The target is a DUF4440 domain-containing protein from Actinomycetes.

Target sequence: MDDTSEHAEFHDLLDRWAAAIVANDADAIASFAEPDWVIVGPEGGPSRLSDFLAVVRSGELTHSEMTFEILDVRRFGDIALVLAHGTNKGEWQGEPFSADEWVSEAFVRRADGWRCVQSALTPNYAAATPPTAR

Starting nanobody, numbered sequentially along the chain: QVQLQESGGGLVQAGGSLRLSCVASGRTISYLTMVWFRQAPGKERKFVAAIKYERTDYAESVKGRFTISRDNAKNTVHLQMNSLKPEDTAVYYCHSAVFLVYLTYWGKGTQVTVSS

The predicted pose of the binder on its target:
Amino acid sequence: MDDTSEHAEFHDLLDRWAAAIVANDADAIASFAEPDWVIVGPEGGPSRLSDFLAVVRSGELTHSEMTFEILDVRRFGDIALVLAHGTNKGEWQGEPFSADEWVSEAFVRRADGWRCVQSALTPNYAAATPPTAR
Amino acid sequence: QVQLQESGGGLVQAGGSLRLSCVASGRTISYLTMVWFRQAPGKERKFVAAIKYERTDYAESVKGRFTISRDNAKNTVHLQMNSLKPEDTAVYYCHSAVFLVYLTYWGKGTQVTVSS
């Protein structure tokens, strides 16, 4: 059963971060993360905030849709762990993609709000895996 | 679309060296994680080495013997394999994955055979 206040807070946070990503605005995207943010996925890693911002700034990666559904929020003082189901769409070098994934985010509280320090993604292969994988 | 083509495989005696190349066409690889995998007959495909920008990572079994490198001007990734052992015998695959997207690209592989 959700804590509606905490789920609403982090739902709003993730919606605003998603909006920055869909705007393809590297500076806005960066404002939601600590400078030393890292992300881990199934394909190599970890990747840094600077890696993500580089591909956004170059135009190699664009997003056109991004949605999160909060599954759980656990708070330990100034640390919050957020588990979500996420879907998104965009283009890589002009090639369209979509993703359906399980998302784990770790946030730290700062004076100006929550900042993400670590993300982990696992693809939801049962739901939407494209047929192009080998 | 990225197309990957490996080369440089062959037959070599134990203790020898080979240099594998993976040439990418269609799009630049400078923003991609580039990975070498290998697959021995009847075995699962196993990680060998990866490079993203200047950062590299290696399987423990090849550290100190293999070196991955990137030449962005030629859109090419190399795997320098030194002190080869019969256990290194496998088909070597070049692989890339796009950051935050589940678009992946595989080469067709190049055979490396290390004789005793």
């Amino acid at each position: 059963m959700d804590d509606t206040s905490e789920h609403a807070e982090f739902h709003d946070l993730l919606d605003r971060w998603a909006a920055a990503i869909v705007a393809n605005d590297a500076d806005a995207i960066a404002s939601f993360a600590e400078p030393d943010w890292v992300i881990v996925g199934p394909e190599g890693g970890p990747s840094r905030l600077s890696d993500f911002l580089a591909v956004v700034r170059s135009g190699e990666l664009t997003h056109s849709e991004m949605t999160f559904e909060i599954l759980d929020v656990r708070r330990f003082g100034d640390i919050a762990l957020v588990l979500a189901h996420g879907t998104n769409k965009g283009e890589w070098q002009g090639e369209p993609f979509s993703a359906d994934e399980w998302v784990s985010e770790a946030f730290v509280r700062r004076a100006d709000g929550w900042r993400c320090v670590q993300s982990a993604l696992t693809p939801n292969y049962a739901a939407a895996t494209p047929p192009t994988a080998r | 679309q990225v197309q990957l083509q490996e080369s440089g495989g062959g037959l070599v005696q134990a203790g020898g060296s080979l240099r594998l190349s993976c040439v990418a066409s269609g799009r630049t690889i400078s923003y991609l994680t580039m990975v070498w995998f290998r697959q021995a007959p009847g075995k699962e495909r196993k990680f060998v080495a990866a490079i993203k920008y200047e950062r590299t990572d290696y399987a423990e079994s090849v550290k100190g013997r293999f070196t991955i490198s990137r030449d962005n001007a030629k859109n090419t990734v190399h795997l320098q394999m030194n002190s080869l052992k019969p256990e290194d015998t496998a088909v070597y695959y070049c692989h890339s994955a796009v950051f935050l997207v589940y678009l992946t690209y595989w080469g067709k592989g190049t055979q490396v055979t290390v004789s005793s």

All structures and binding effects described here are computed, and none has been measured in an experiment.

The first variant is Val98→Thr + Tyr105→Ile, in the nanobody's CDR3, and predicted affinity falls relative to the starting design, which serves as the reference. Neither design can be placed reliably on the target, so contacts cannot explain the drop.

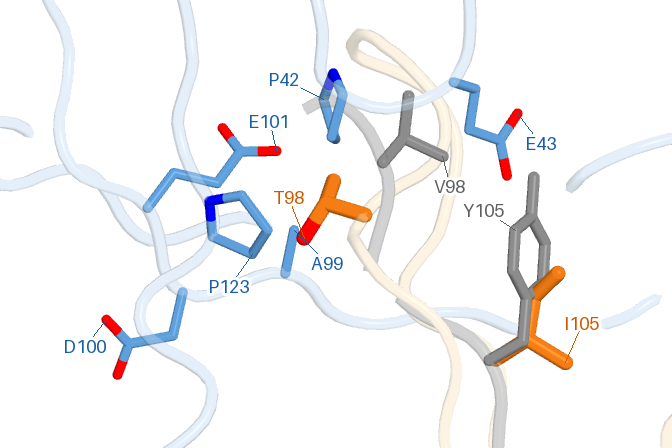
Val98→Thr + Tyr105→Ile near target Pro42, Glu43 and Glu101, with the earlier binder laid onto the new pose, old side chains gray, new ones orange and target residues blue. Dashes in these pictures mark polar contacts in a single prediction; the description keeps to bonds found in a majority of the models.

Leu100→Ala, also in CDR3, is predicted to be neutral. The small alanine only grazes target Leu121, and the leucine's placement is too uncertain for comparison. Leu100 stays.

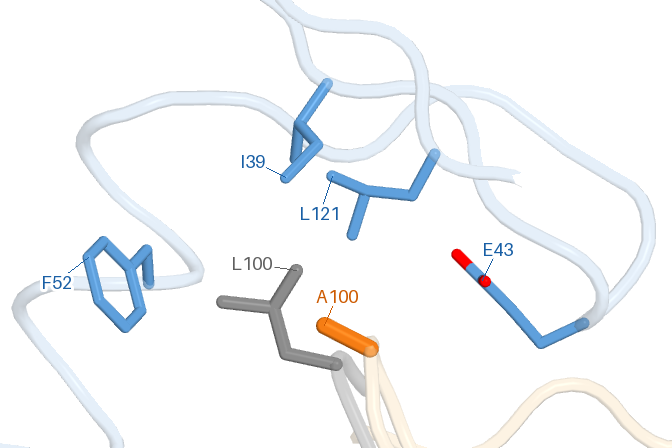
Leu100→Ala with target Ile39, Glu43, Phe52 and Leu121.

With Leu103→Val + Tyr105→Glu in the same loop, computed binding goes down. The binding geometry remains unresolved, and neither substitution can be blamed individually. Both are dropped.

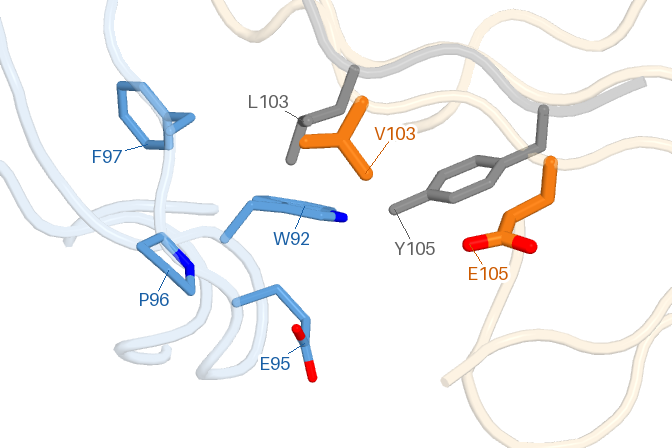
Leu103→Val + Tyr105→Glu with target Trp92, Glu95, Pro96 and Phe97.

Phe99→Leu leaves predicted affinity about the same. This CDR3 side chain has no dependable position as either a ring or a branched chain, and the reference keeps its phenylalanine.

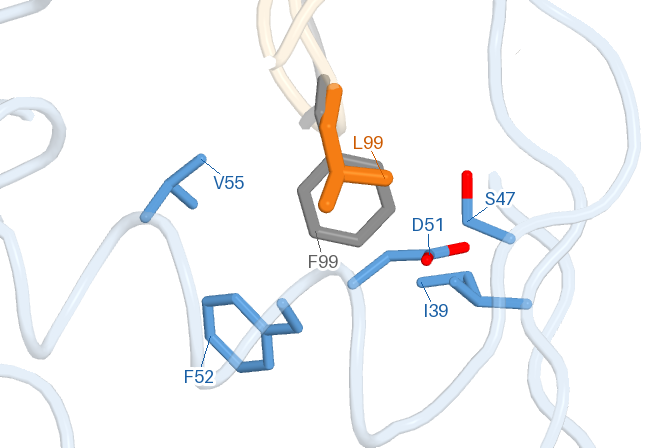
Phe99→Leu with target Ile39, Asp51, Phe52 and Val55.

Next comes Leu103→Arg, and predicted affinity rises. Where the leucine had no well-defined contacts, the arginine forms a salt bridge with target Glu95 and a hydrogen bond to the backbone of target Pro96. A long, positive side chain suits both a carboxylate and a backbone carbonyl, and these interactions plausibly help anchor CDR3. This variant becomes the reference.

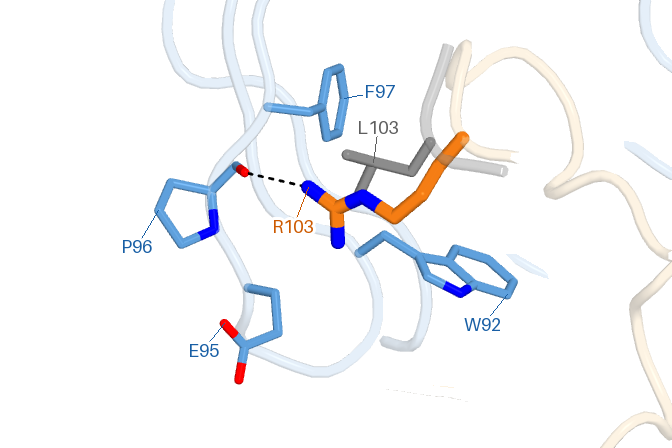
Leu103→Arg with target Trp92, Glu95, Pro96 and Phe97.

In CDR2, Tyr53→Phe is predicted to be beneficial. Without its hydroxyl, the ring still rests against target Asp51 and now also meets target Ala54. The neighbouring binder residue Lys52 leaves Asp51 and hydrogen-bonds to the target backbone at Gly44, Gly45 and Pro46. The gain may therefore owe as much to the lysine as to the ring itself. Phe53 is carried forward.

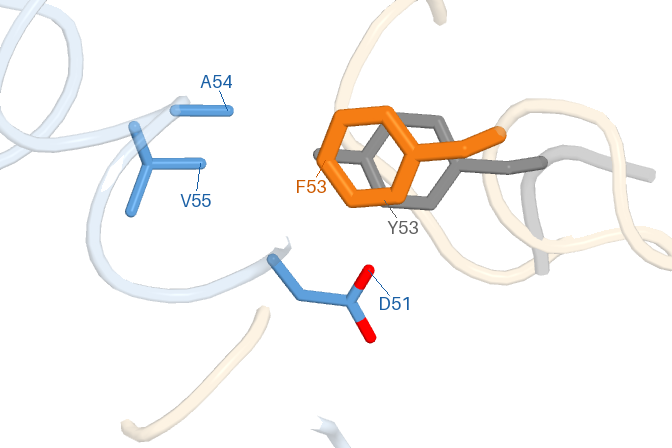
Tyr53→Phe with target Asp51, Ala54 and Val55.

Computed binding holds about steady with Tyr31→His in CDR1. The tyrosine lies against target Val55, Ser58, Glu60 and Trp92. The smaller histidine loses Ser58 and Trp92 but adds a hydrogen bond to Glu60, which may offset the lost packing. The reference retains Tyr31.

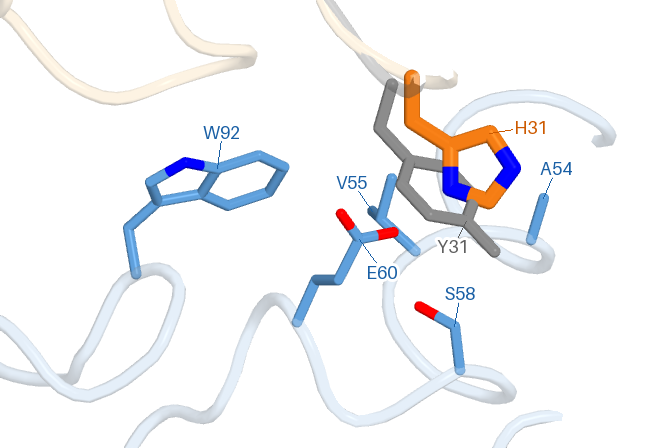
Tyr31→His with target Val55, Ser58, Glu60 and Trp92.

Tyr31→Asp + Arg55→His is predicted to be strongly deleterious. In the reference, Tyr31 covers the target patch around Glu60, while Arg55 in CDR2 forms a salt bridge with target Asp51. The variant can no longer be positioned with confidence and is discarded. An acid facing Glu60 and the removal of the arginine's charge are both plausible causes, but this pair cannot separate them.

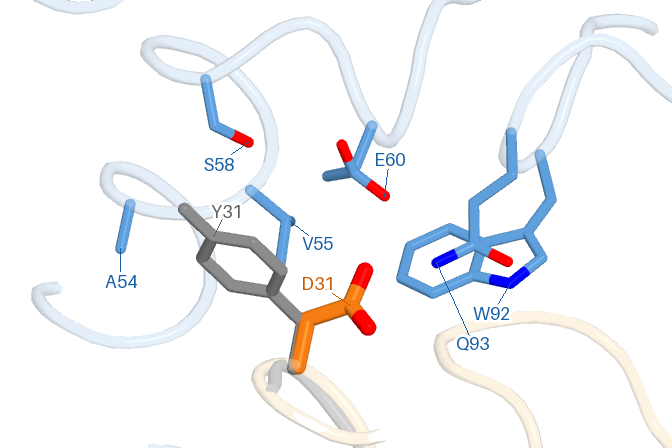
Tyr31→Asp, with the variant laid onto the reference pose, near target Val55, Ser58, Glu60 and Trp92.

With Arg55→Leu alone, predicted affinity falls sharply. The arginine lies against target Arg48, despite their like charges, and pairs with target Asp51, whereas the leucine touches only target Pro46. Elsewhere, binder Thr33 loses its packing against target Gly44, Phe53 leaves target Ala54, and Lys52 gives up its hydrogen bond to Pro46. New bonds to target Glu43 from Lys52 and the binder's Leu100 backbone do not make up the difference. The Asp51 salt bridge appears to be worth more than any relief from repulsion, and Arg55 stays.

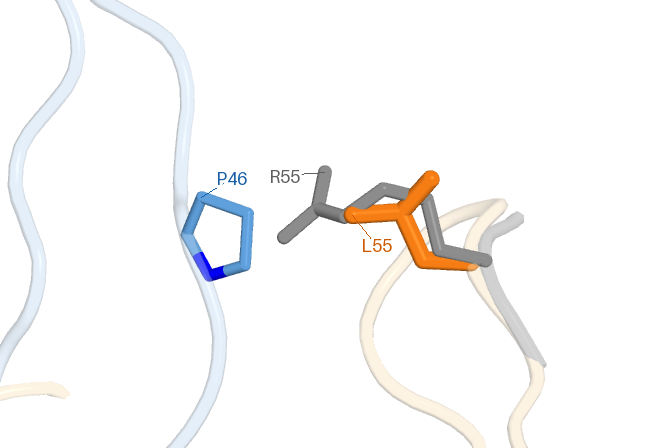
Arg55→Leu beside target Pro46, with the earlier binder laid onto the new pose.

Thr104→Ser, in CDR3, is predicted to be neutral. Removing the methyl group reduces the packing against target Glu43 to a glancing touch, which suggests that this contact contributes little. The serine is not adopted.

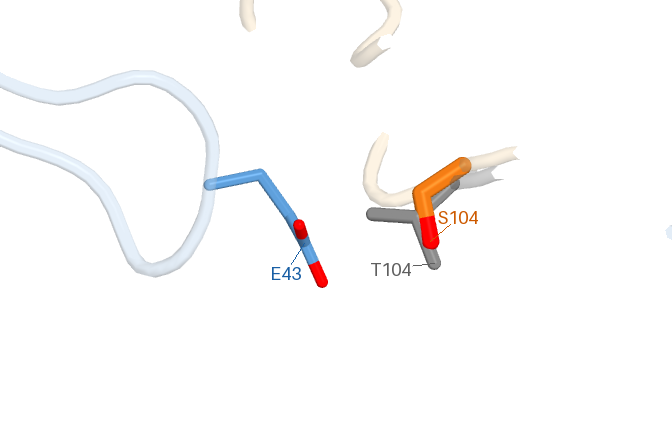
Thr104→Ser beside target Glu43.

For the CDR1 pair Thr28→Ser + Leu32→Met, computed binding goes up. Position 28 keeps its hydrogen bond to target Gln93, made through the binder's backbone, and methionine leans on target Trp92 as leucine did. The new contact is between binder Tyr31 and target Ala54. The loop may settle more comfortably with these side chains, although neither substitution can take the credit alone. Both enter the reference.

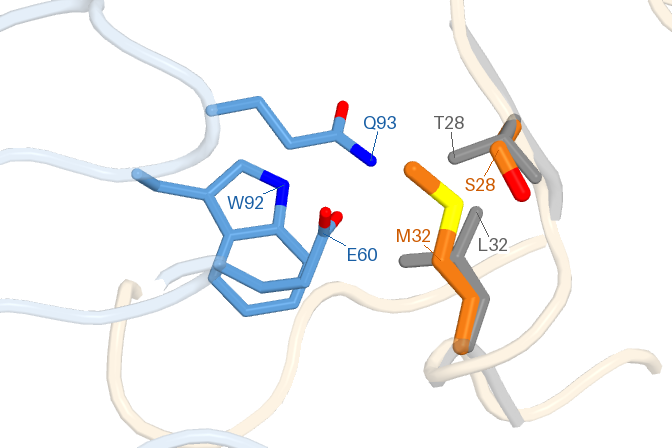
Thr28→Ser + Leu32→Met with target Glu60, Trp92 and Gln93.

Predicted affinity falls with Tyr102→Phe in CDR3. The ring still sits against target Pro42 and Pro123, but its hydrogen bond and packing with target Glu101 disappear. Compare binder position 53, where the same substitution removed a hydroxyl that had no hydrogen-bond partner on the target. Here the hydroxyl has one, which probably explains the opposite outcome. Tyr102 is kept.

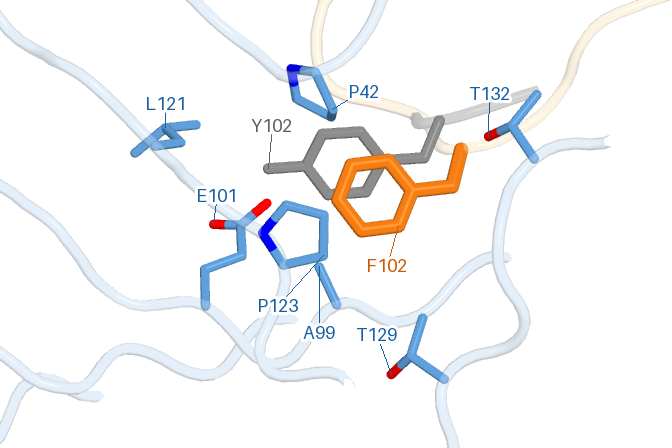
Tyr102→Phe with target Pro42, Glu101 and Pro123.

With Tyr31→Trp + Arg103→Phe, computed binding goes down steeply. The tryptophan keeps the tyrosine's contacts and also reaches target Trp92. Phe103 lies against target Trp92, Glu95 and Phe97, but cannot supply the salt bridge to Glu95 or the hydrogen bond to Pro96. Binder Phe53 gains target Val55, while binder Thr33 and Lys52 lose contacts with target Gly44, and binder Val101 leaves Trp92. Losing the arginine's polar interactions is a likely cost, though the bulky tryptophan may also contribute. Neither substitution is retained.

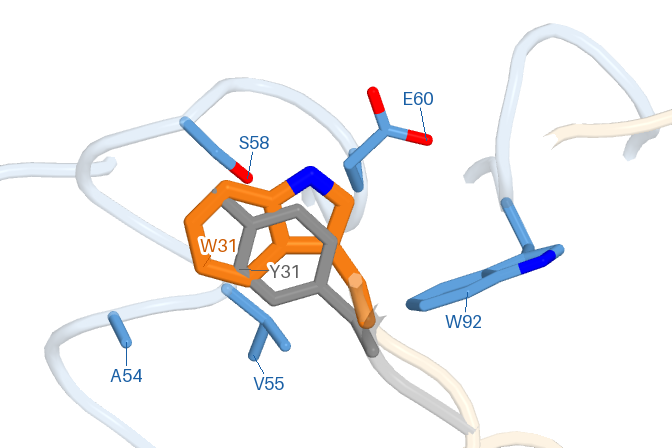
Tyr31→Trp with target Ala54, Val55, Ser58, Glu60 and Trp92.

Val98→Ala is predicted to be beneficial. Alanine still touches target Trp92, and the adjacent binder Phe99 exchanges its contact with target Ile39 for contacts with Asp51 and Trp92. Trimming a branched side chain seems to let its aromatic neighbour sit more favourably. Ala98 joins the reference.

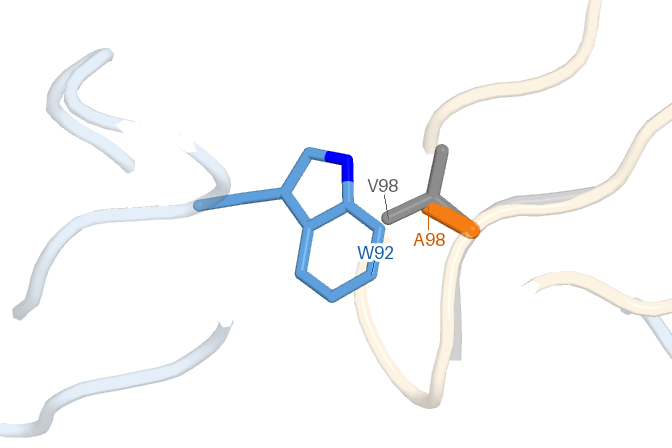
Val98→Ala beside target Trp92.

When the substitution is Tyr31→Arg, predicted affinity falls. Arginine keeps contact with target Val55 and Ser58 and forms a salt bridge with Glu60, but it loses Ala54. Binder Met32 also comes away from target Trp92, and binder Leu100 from target Phe52. The new charge pair apparently does not repay the lost packing, so Tyr31 remains.

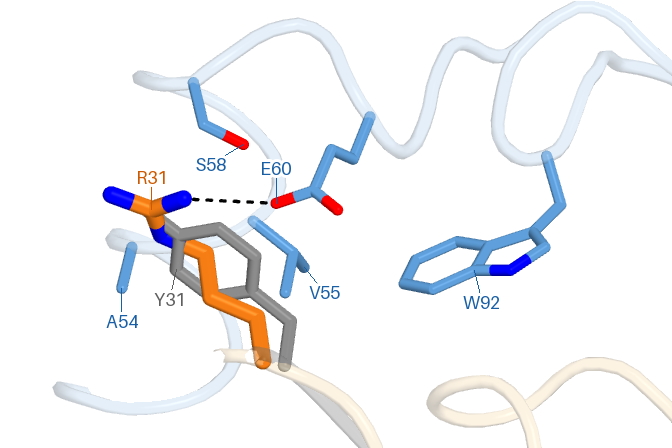
Tyr31→Arg with target Ala54, Val55, Ser58 and Glu60.

Ala97→Val + Leu100→Ile, in CDR3, is predicted to be deleterious. The valine adds target Gly44 to the existing Glu43 contact, and the isoleucine keeps target Phe52 while trading Ile39 for Leu61 and Leu121. Binder Arg27 gains packing against target Glu95, and binder His95 a hydrogen bond to Glu43. However, binder Phe99 returns to Ile39 at the expense of Asp51 and Trp92, and Arg103 loses its salt bridge. The β-branched side chains may shift the loop away from more valuable interactions, though their separate effects are unknown. The pair is set aside.

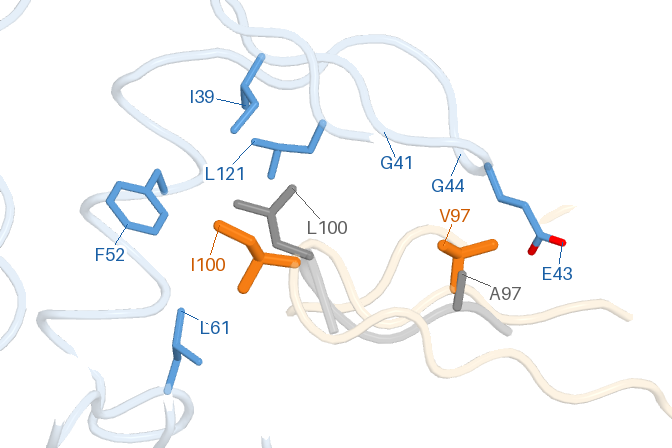
Ala97→Val + Leu100→Ile with target Ile39, Glu43, Gly44, Phe52, Leu61 and Leu121.

The best design overall carries Thr28→Ser + Leu32→Met + Tyr53→Phe + Val98→Ala + Leu103→Arg. Its predicted affinity is far above that of the start, and its interface is modelled with confidence.

Final sequence: QVQLQESGGGLVQAGGSLRLSCVASGRSISYMTMVWFRQAPGKERKFVAAIKFERTDYAESVKGRFTISRDNAKNTVHLQMNSLKPEDTAVYYCHSAAFLVYRTYWGKGTQVTVSS

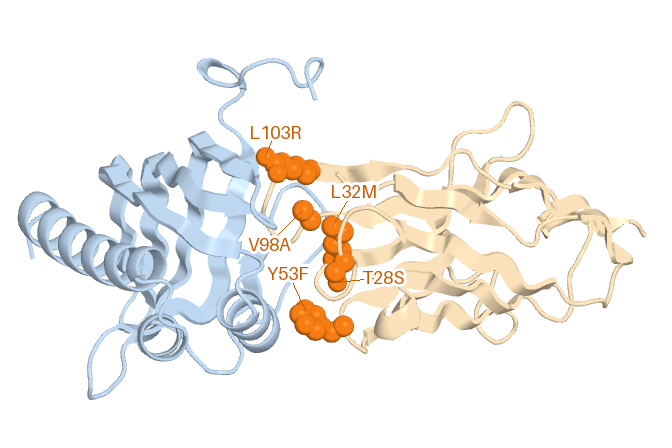
The whole final complex, with the target pale blue, the binder pale orange and the side chains that differ from the start as orange spheres.

Against this target, the predictions favour a binder that pairs with the acidic residues around a largely nonpolar patch. Binder positions 55 and 103 suit arginine, reaching target Asp51 and Glu95 respectively, and position 102 suits tyrosine, whose hydroxyl meets target Glu101. Binder Lys52 and Thr33 add hydrogen bonds to the backbone of the target loop around Gly44.

For packing, the favoured binder has tyrosine at 31 and phenylalanine at 53 against the target surface around Ala54. Its Phe99 and Leu100 cover target Phe52, while Met32, Val101 and a small alanine at 98 gather around target Trp92. The support for Met32 comes only in combination with Ser28.

The predictions argue against putting nonpolar residues in place of the salt-bridging arginines, removing the hydroxyl at 102, placing arginine at 31, or introducing β-branching at 97 and 100 together. An added contact offers little predicted benefit when it displaces the charge pairs and aromatic packing already in place.